Student: What is the tyrosine that the antibody's loops gather around on this target, a DUF3144 domain-containing protein from Gammaproteobacteria?

The target sequence: MNTPADAKPPQFSEEFLIRVNDMIESANRIERRLDTAHAQMVMLHAFSRYSAHHYRTTAKNDDIEGREAFAAYIARGVEELIVGHIAHLAGPPQASAAADKGASAE

The starting Fv: VH: EVQLQQSGPELVKPGASVKMSCKASGYDFLFFSMHWNKQSHGKSLEWIGYIRPSSDRTGYNHKFKGKATLTVDKSSSTAYMDVRTLTSEDSAVYYCGRWSPFEPSYWGQGTTLTVSS VL: DVLMTQTPLSLPVSLGDQASISCRSSQTGNEKLLKYFLEWYLQKPGQSPKLLIYKGSDRASGVPDRFSGSGSGTDFTLKISRVEAEDLGVYYCFQRLQKPHTFGGGTKLEIK

Here is the predicted structure of the unmutated complex.
């Protein structure tokens, strides 16, 4: 609980975290046999296919605009999660990039 | 349990600055953006801006650029808002709120700022 | 800036009535995306806003099922099937899709 690797994602149960770890262990087996990029691509396709399944189970009036809106919504949330996980694992980014953006913006 | 504990009320004079805080607990501070909102007495709310603790990226409502500055201290899971060059129009209740696209938002209890000569 | 227009401004009701509050966005473009970034809040006197609905229709934890959010595109509705005394206060819609994020002007639900 006191290390970054043990940090609990917000609003998630222990059961949820166990299931996430099960998926990570599957990816780790692929990584050991091949490489990190292959493992990530497998997970990306699995996630994308299941996201399409989720859309199909909840969409009432399926059209192209609705599909693109759902994909955009998912993409925005995934961006936030990836950035959070990188910060958790790698620590803070180089300060000059973040400070320049915040300080000079107006 | 998610909690956002905001600093206490502030009574300040015109022309001064104030820095208020929002201490987060019960969740991983890096996975949510922190947003700030202003509510003048008897009015609706105005969004001030956000900060992403994971990257220190900020975004501001045009109306508050130059007036408010958002920062975080990751080691204490605390967000800060600095409001400068205070006038009576800055008198309001200020709320912090955590948010991300997949999760419901949570709000702090508010910090009352009174700017009076 | 995107204007969120709420109607009515004041909604007098008797306890047990159904109440319906409208929120309309002025945005153009990305209309179908808006629902995923559309929230409803209740603010009781002297309290902070409390989230009722997020993603257009999802109830926040602890919110009774007499509250329902609906809508698509730029038009959204909050319904209360049977108003109770604890439901009185000011309701706000809020969009987080386009910056600046903007609140509606509020709808005061009050007893006749």

Tutor: That is Tyr73, on a target helix. I number each chain sequentially and call antibody residues heavy or light; all others are the target's. Every structure here, and every gain, loss or neutral effect, is a computational estimate.

Light Leu33, Tyr36 and Phe37 surround Tyr73, and light Lys55 hydrogen-bonds to it. Heavy Phe102 lies between it and Leu81, while heavy CDR1 covers Gly84 to His88.

Student: What happens with heavy Ser33 to Thr and heavy Pro101 to Thr?

Tutor: The pair is predicted to stabilize the complex and becomes the reference. In CDR3, heavy Pro101 made a backbone hydrogen bond to Tyr73. Threonine packs against Tyr73 and Gly77 and hydrogen-bonds to Glu80 through backbone and side chain, offering donors that proline lacks. Heavy Thr33, in CDR1, only grazes Glu106. The pose shifts and heavy Arg52 loses its Glu80 salt bridge, so the threonine bonds are only a plausible explanation.

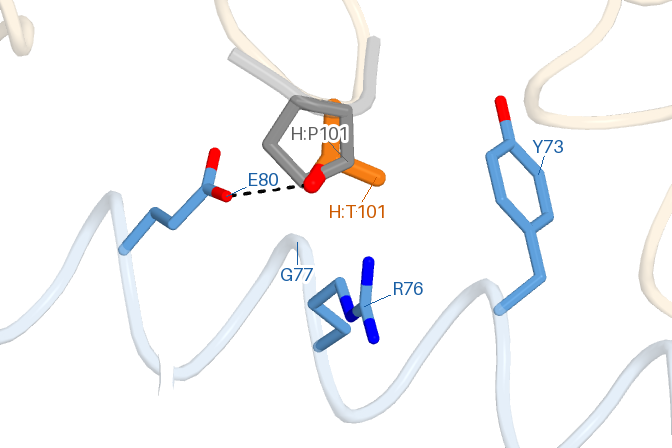
Heavy Pro101 to Thr beside Tyr73, Arg76, Gly77 and Glu80, with the old side chain gray, the new one orange and target residues blue. The close-ups each come from a single predicted structure, whose polar contacts are dashed; the text goes by what most predictions agree on, which may be fewer bonds.

Student: And heavy Arg57 to Lys with light Lys99 to Thr?

Tutor: Predicted binding is about the same, so the reference stays. Heavy Arg57, in CDR2, loses its hold on Ala99 through Gly102, and light position 99, in CDR3, releases Glu106. These contacts with the target's tail apparently contribute little.

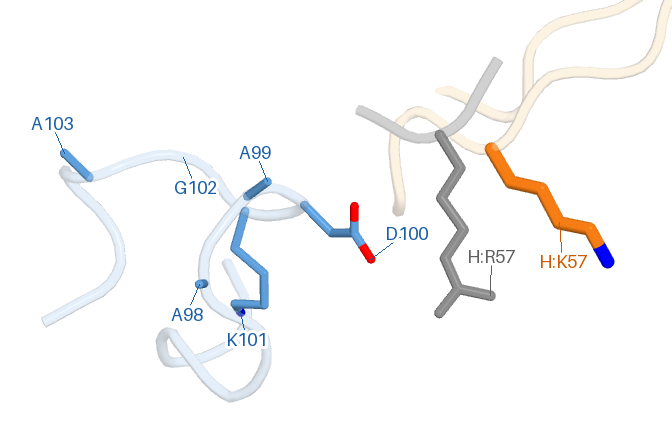
Heavy Arg57 to Lys near the target stretch from Ala98 to Ala103.

Student: What about heavy Leu30 to Phe and heavy Tyr50 to Arg?

Tutor: The calculation is indifferent, and neither is kept. In CDR1, the larger ring packs on Ala87, which leucine only brushed. In CDR2, arginine gives up tyrosine's contact with Glu106, despite its complementary charge.

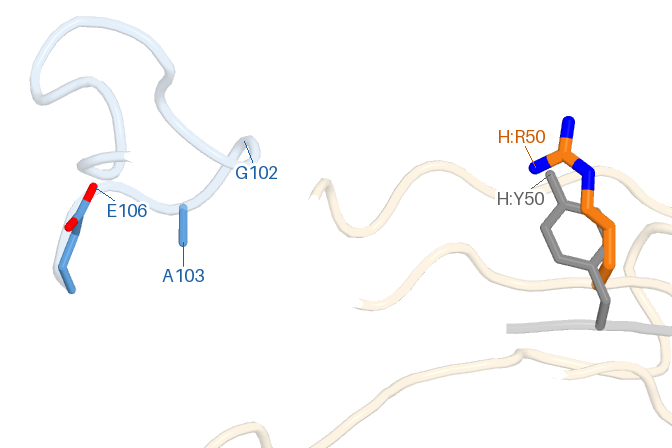
Heavy Tyr50 to Arg with Gly102, Ala103 and Glu106.

Student: Suppose heavy Leu30 to Ser comes with light Lys55 to Arg?

Tutor: Predicted stability hardly changes, and the reference stands. Serine skims Ala87 as leucine did. In light CDR2, arginine preserves the packing and hydrogen bond with Tyr73, suggesting that either long donor serves.

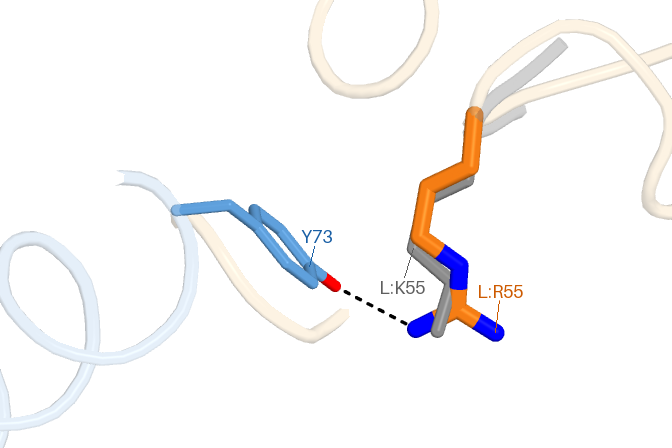
Light Lys55 to Arg beside Tyr73.

Student: How about heavy Phe32 to Val, Tyr50 to Arg and Tyr106 to Leu, plus light Lys99 to Pro?

Tutor: This variant is neither favored nor disfavored, and is set aside. Heavy Arg50 gains a hydrogen bond to the Glu106 backbone, while light Pro99 loses one but still packs there. Heavy position 32, in CDR1, has no stable contact either way, and heavy position 106, in CDR3, drops only faint contacts with Pro10 and Gln11.

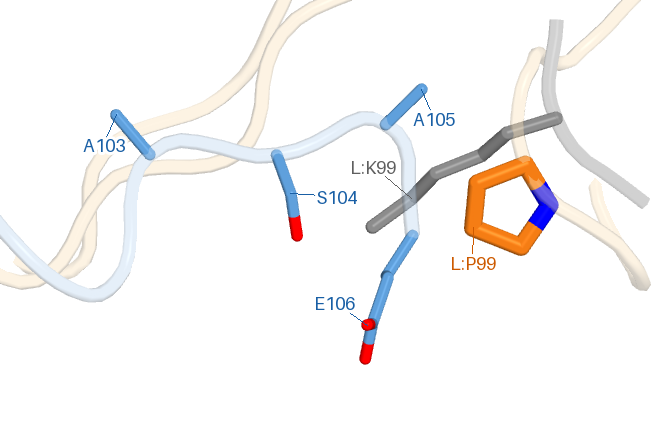
Light Lys99 to Pro near Ala103, Ser104, Ala105 and Glu106.

Student: What does heavy Arg57 to Lys do alongside heavy Ser100 to Lys?

Tutor: Predicted binding is weaker, so both are dropped. The tail contacts go again, but that was tolerated earlier. Suspicion falls on CDR3, where heavy Ser100 grazed Glu80 and lysine instead lies against Leu81, possibly an awkward neighbor for a charge.

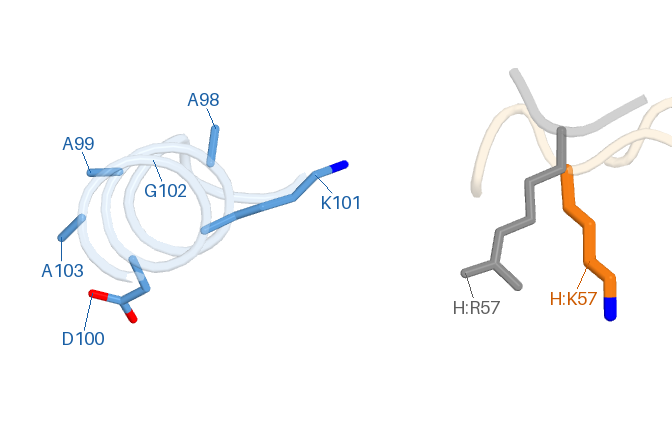
Heavy Arg57 to Lys with target residues Ala98 through Ala103.

Student: And heavy Phe32 to His, Arg98 to Glu and Tyr106 to Ala, with light Lys55 to Met?

Tutor: The calculation strongly disfavors them, and no reliable pose emerges. Methionine cannot donate light Lys55's hydrogen bond to Tyr73. The heavy residues had little target contact, though reversing the charge at the base of CDR3 might disturb that loop. The cause remains unresolved.

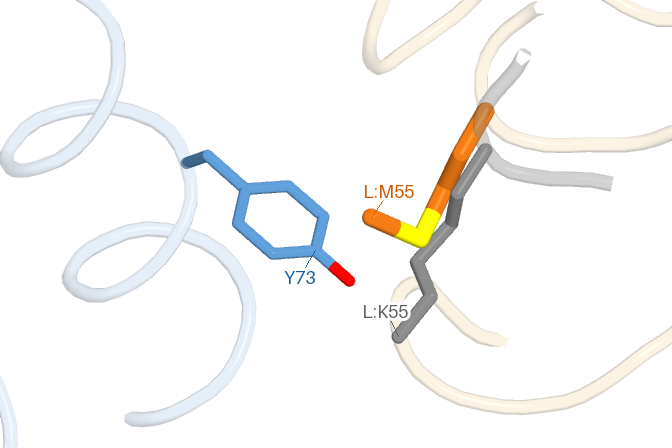
Light Lys55 to Met beside Tyr73.

Student: What of heavy Thr101 to Trp and light Leu97 to Glu?

Tutor: They are predicted to destabilize the complex and are not kept. Light Glu97, in CDR3, turns a glancing contact with Arg76 into a salt bridge, and tryptophan adds packing there. But threonine's side-chain bond to Glu80 disappears, and heavy Phe102 leaves Tyr73, Ile74 and Gly77. The bulky indole may displace its neighbor.

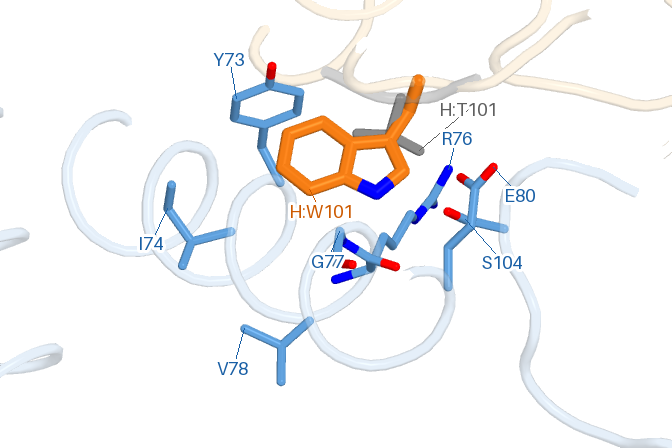
Heavy Thr101 to Trp among Tyr73, Arg76, Gly77 and Glu80.

Student: How do heavy Phe31 to Leu, Ser54 to Pro, Ser55 to Thr and Glu103 to Phe fare?

Tutor: Predicted binding is stronger, and all four enter the reference. In CDR1, heavy Leu31 retains Gly84 and His85 and adds Leu81. In CDR2, heavy Pro54 settles on Val83 and Gly84, where serine made only passing contact with the helix, and heavy Thr55 brushes Val83. In CDR3, heavy Phe103 packs on Phe12, which glutamate scarcely reached.

Better nonpolar matching could explain the gain, but no substitution is isolated. The shifted pose also pairs heavy Arg52 with Glu79.

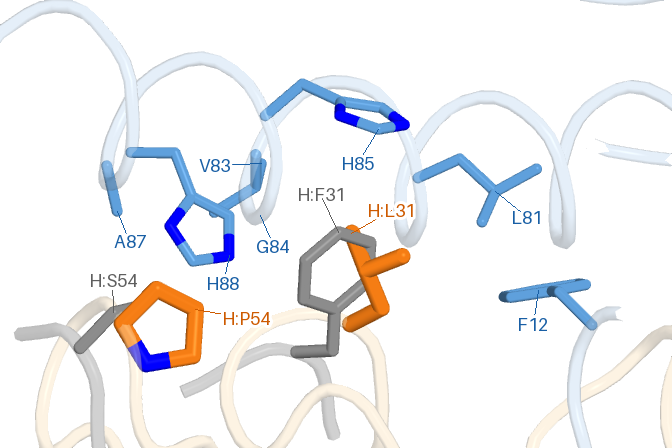
Heavy Phe31 to Leu and Ser54 to Pro near Leu81, Val83, Gly84 and His85.

Student: What about heavy Leu31 to Phe and Phe102 to Val, with light Leu33 to Phe and Phe37 to Tyr?

Tutor: This variant is predicted to destabilize the complex greatly, leaving no trustworthy pose. Heavy Phe102 spanned Tyr73, Ile74, Gly77, Val78 and Leu81, which valine is probably too short to cover. In light CDR1, a ring at position 33 might crowd Ala69 and Ala72, and position 37 adds a hydroxyl near Tyr73. Heavy Phe31 was accommodated earlier, making it a less likely cause.

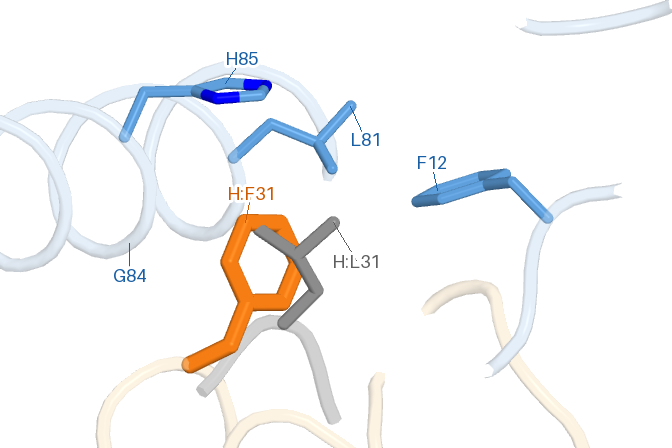
Heavy Leu31 to Phe with Phe12, Leu81, Gly84 and His85.

Student: And heavy Phe32 to Tyr, Phe103 to Trp and Tyr106 to Asn, plus light Leu33 to Pro?

Tutor: Much weaker binding is predicted, so the reference holds. Heavy Tyr32 keeps Gln11, and heavy Trp103 extends from Phe12 to Gln11 and Leu81, but heavy Asn106 loses Pro9. Light Pro33 retains Ala69 while giving up Ala72 and Tyr73. That lost packing, perhaps with a distorted loop, is a reasonable suspect.

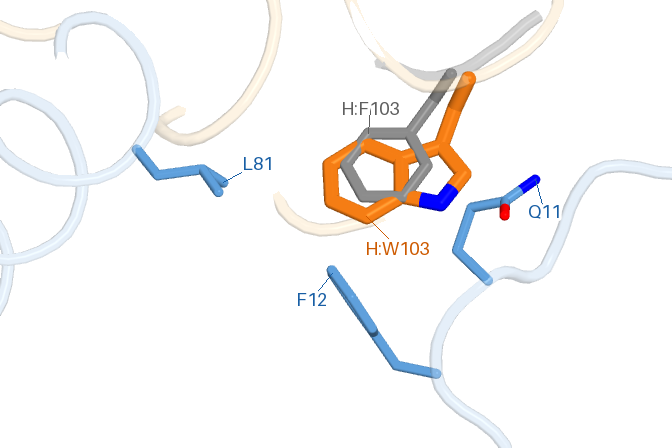
Heavy Phe103 to Trp beside Gln11, Phe12 and Leu81.

Student: What happens with heavy Arg52 to Lys and heavy Thr101 to Lys?

Tutor: The pair is heavily disfavored by the calculation, with no dependable pose. Heavy Arg52 paired with Glu79, which lysine could do in principle. Heavy Thr101 sat close against Gly77 while bonding to Glu80, and lysine may be too long for that space, however suitable its charge.

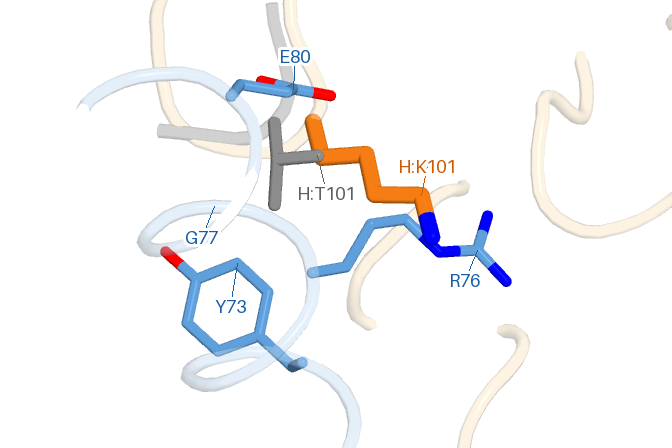
Heavy Thr101 to Lys, overlaid on the reference pose, with Tyr73, Arg76, Gly77 and Glu80.

Student: How about heavy Tyr106 to Lys with light Arg96 to Met?

Tutor: Predicted binding stays about level, and the reference is unchanged. Light position 96, in CDR3, only skims Arg76 either way. Heavy Lys106 loses Pro9, and heavy Phe32 and Arg98 release Gln11, so those peripheral contacts seem dispensable.

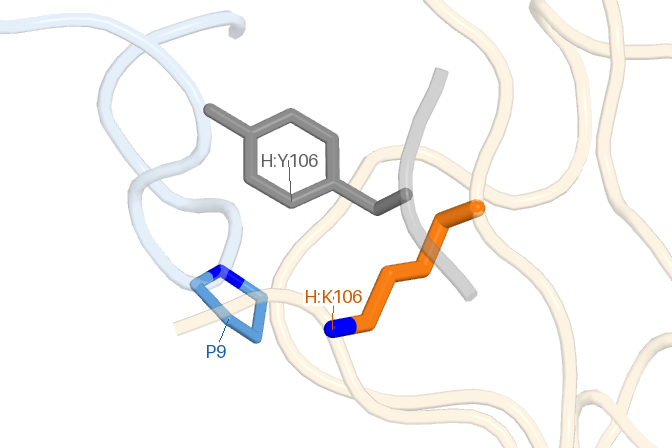
Heavy Tyr106 to Lys near Pro9.

Student: And light Phe37 to Pro with light Leu97 to Glu?

Tutor: They are predicted to destabilize the complex severely and are discarded. Proline loses the ring's packing on Tyr73 and Arg76, and glutamate forms no salt bridge this time. Light Leu33 also leaves Ala69 and Ala72, and light Lys32 loses its salt bridge with Asp63, suggesting that light CDR1 is unsettled.

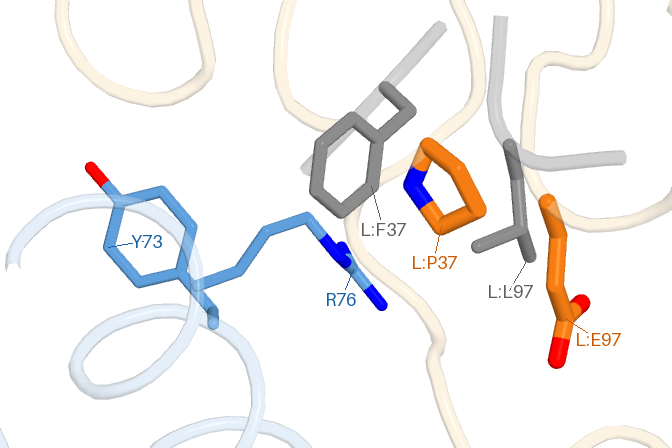
Light Phe37 to Pro and Leu97 to Glu with Tyr73 and Arg76.

Student: What do light Tyr36 to Lys and light Lys55 to Pro do?

Tutor: Predicted binding is far weaker, so neither is kept. Light Tyr36 covered Ala69, Phe70 and Tyr73, whereas lysine reaches only Tyr73. Proline loses both the packing and the hydrogen bond of light Lys55. Either loss around Tyr73 could matter.

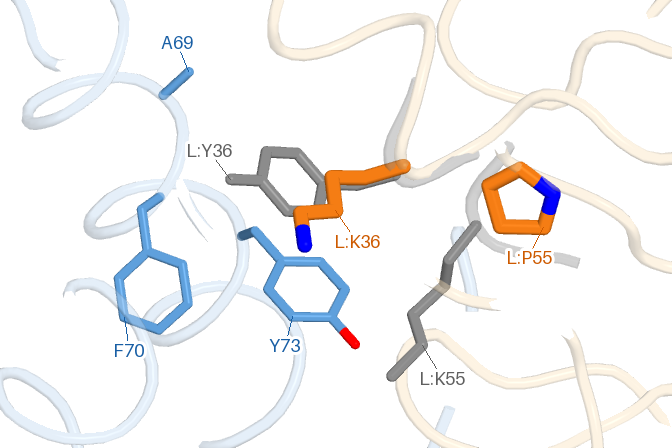
Light Tyr36 to Lys and Lys55 to Pro near Ala69, Phe70 and Tyr73.

Student: And heavy Leu30 to Ala, Arg52 to Asp and Ser100 to Arg, with light Phe37 to Tyr?

Tutor: The calculation disfavors this variant sharply and yields no credible pose. Heavy Asp52 would put a negative charge near Glu79, and heavy Ala30 offers less surface to Ala87 and His88. Heavy Arg100 and light Tyr37 both echo earlier disfavored variants, but their separate effects are unknown.

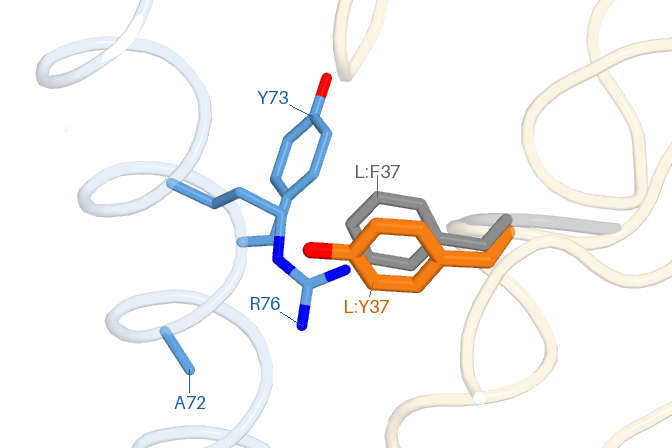
Light Phe37 to Tyr, overlaid on the reference pose, with Ala72, Tyr73 and Arg76.

Student: Which design is best overall?

Tutor: The reference carrying heavy Leu31, Thr33, Pro54, Thr55, Thr101 and Phe103. Its predicted binding is much stronger than the starting Fv's, with moderate confidence in the interface.

Its sequence: VH: EVQLQQSGPELVKPGASVKMSCKASGYDFLLFTMHWNKQSHGKSLEWIGYIRPPTDRTGYNHKFKGKATLTVDKSSSTAYMDVRTLTSEDSAVYYCGRWSTFFPSYWGQGTTLTVSS VL: DVLMTQTPLSLPVSLGDQASISCRSSQTGNEKLLKYFLEWYLQKPGQSPKLLIYKGSDRASGVPDRFSGSGSGTDFTLKISRVEAEDLGVYYCFQRLQKPHTFGGGTKLEIK

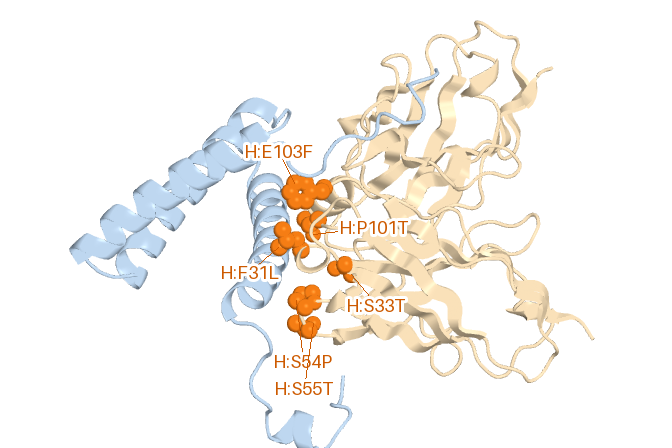
The final complex, with the target pale blue, the binder pale orange and side chains that differ from the start as orange spheres.

Student: What does this target want from a binder?

Tutor: The predictions favor enclosing Tyr73 with light Leu33, aromatic light Tyr36 and Phe37, and a long donor at light 55, with heavy Phe102 along the helix. They favor a compact hydrogen-bonding residue at heavy 101 for Glu80, nonpolar heavy Leu31 and Pro54 around Gly84, and heavy Phe103 against Phe12. Heavy Arg52 and light Lys32 complement Glu79 and Asp63.

They argue against long or bulky residues at heavy 100 and 101, an acid at heavy 52, and prolines around Tyr73, while tail contacts appear to offer little. Because substitutions came in groups, each single-position preference remains an inference.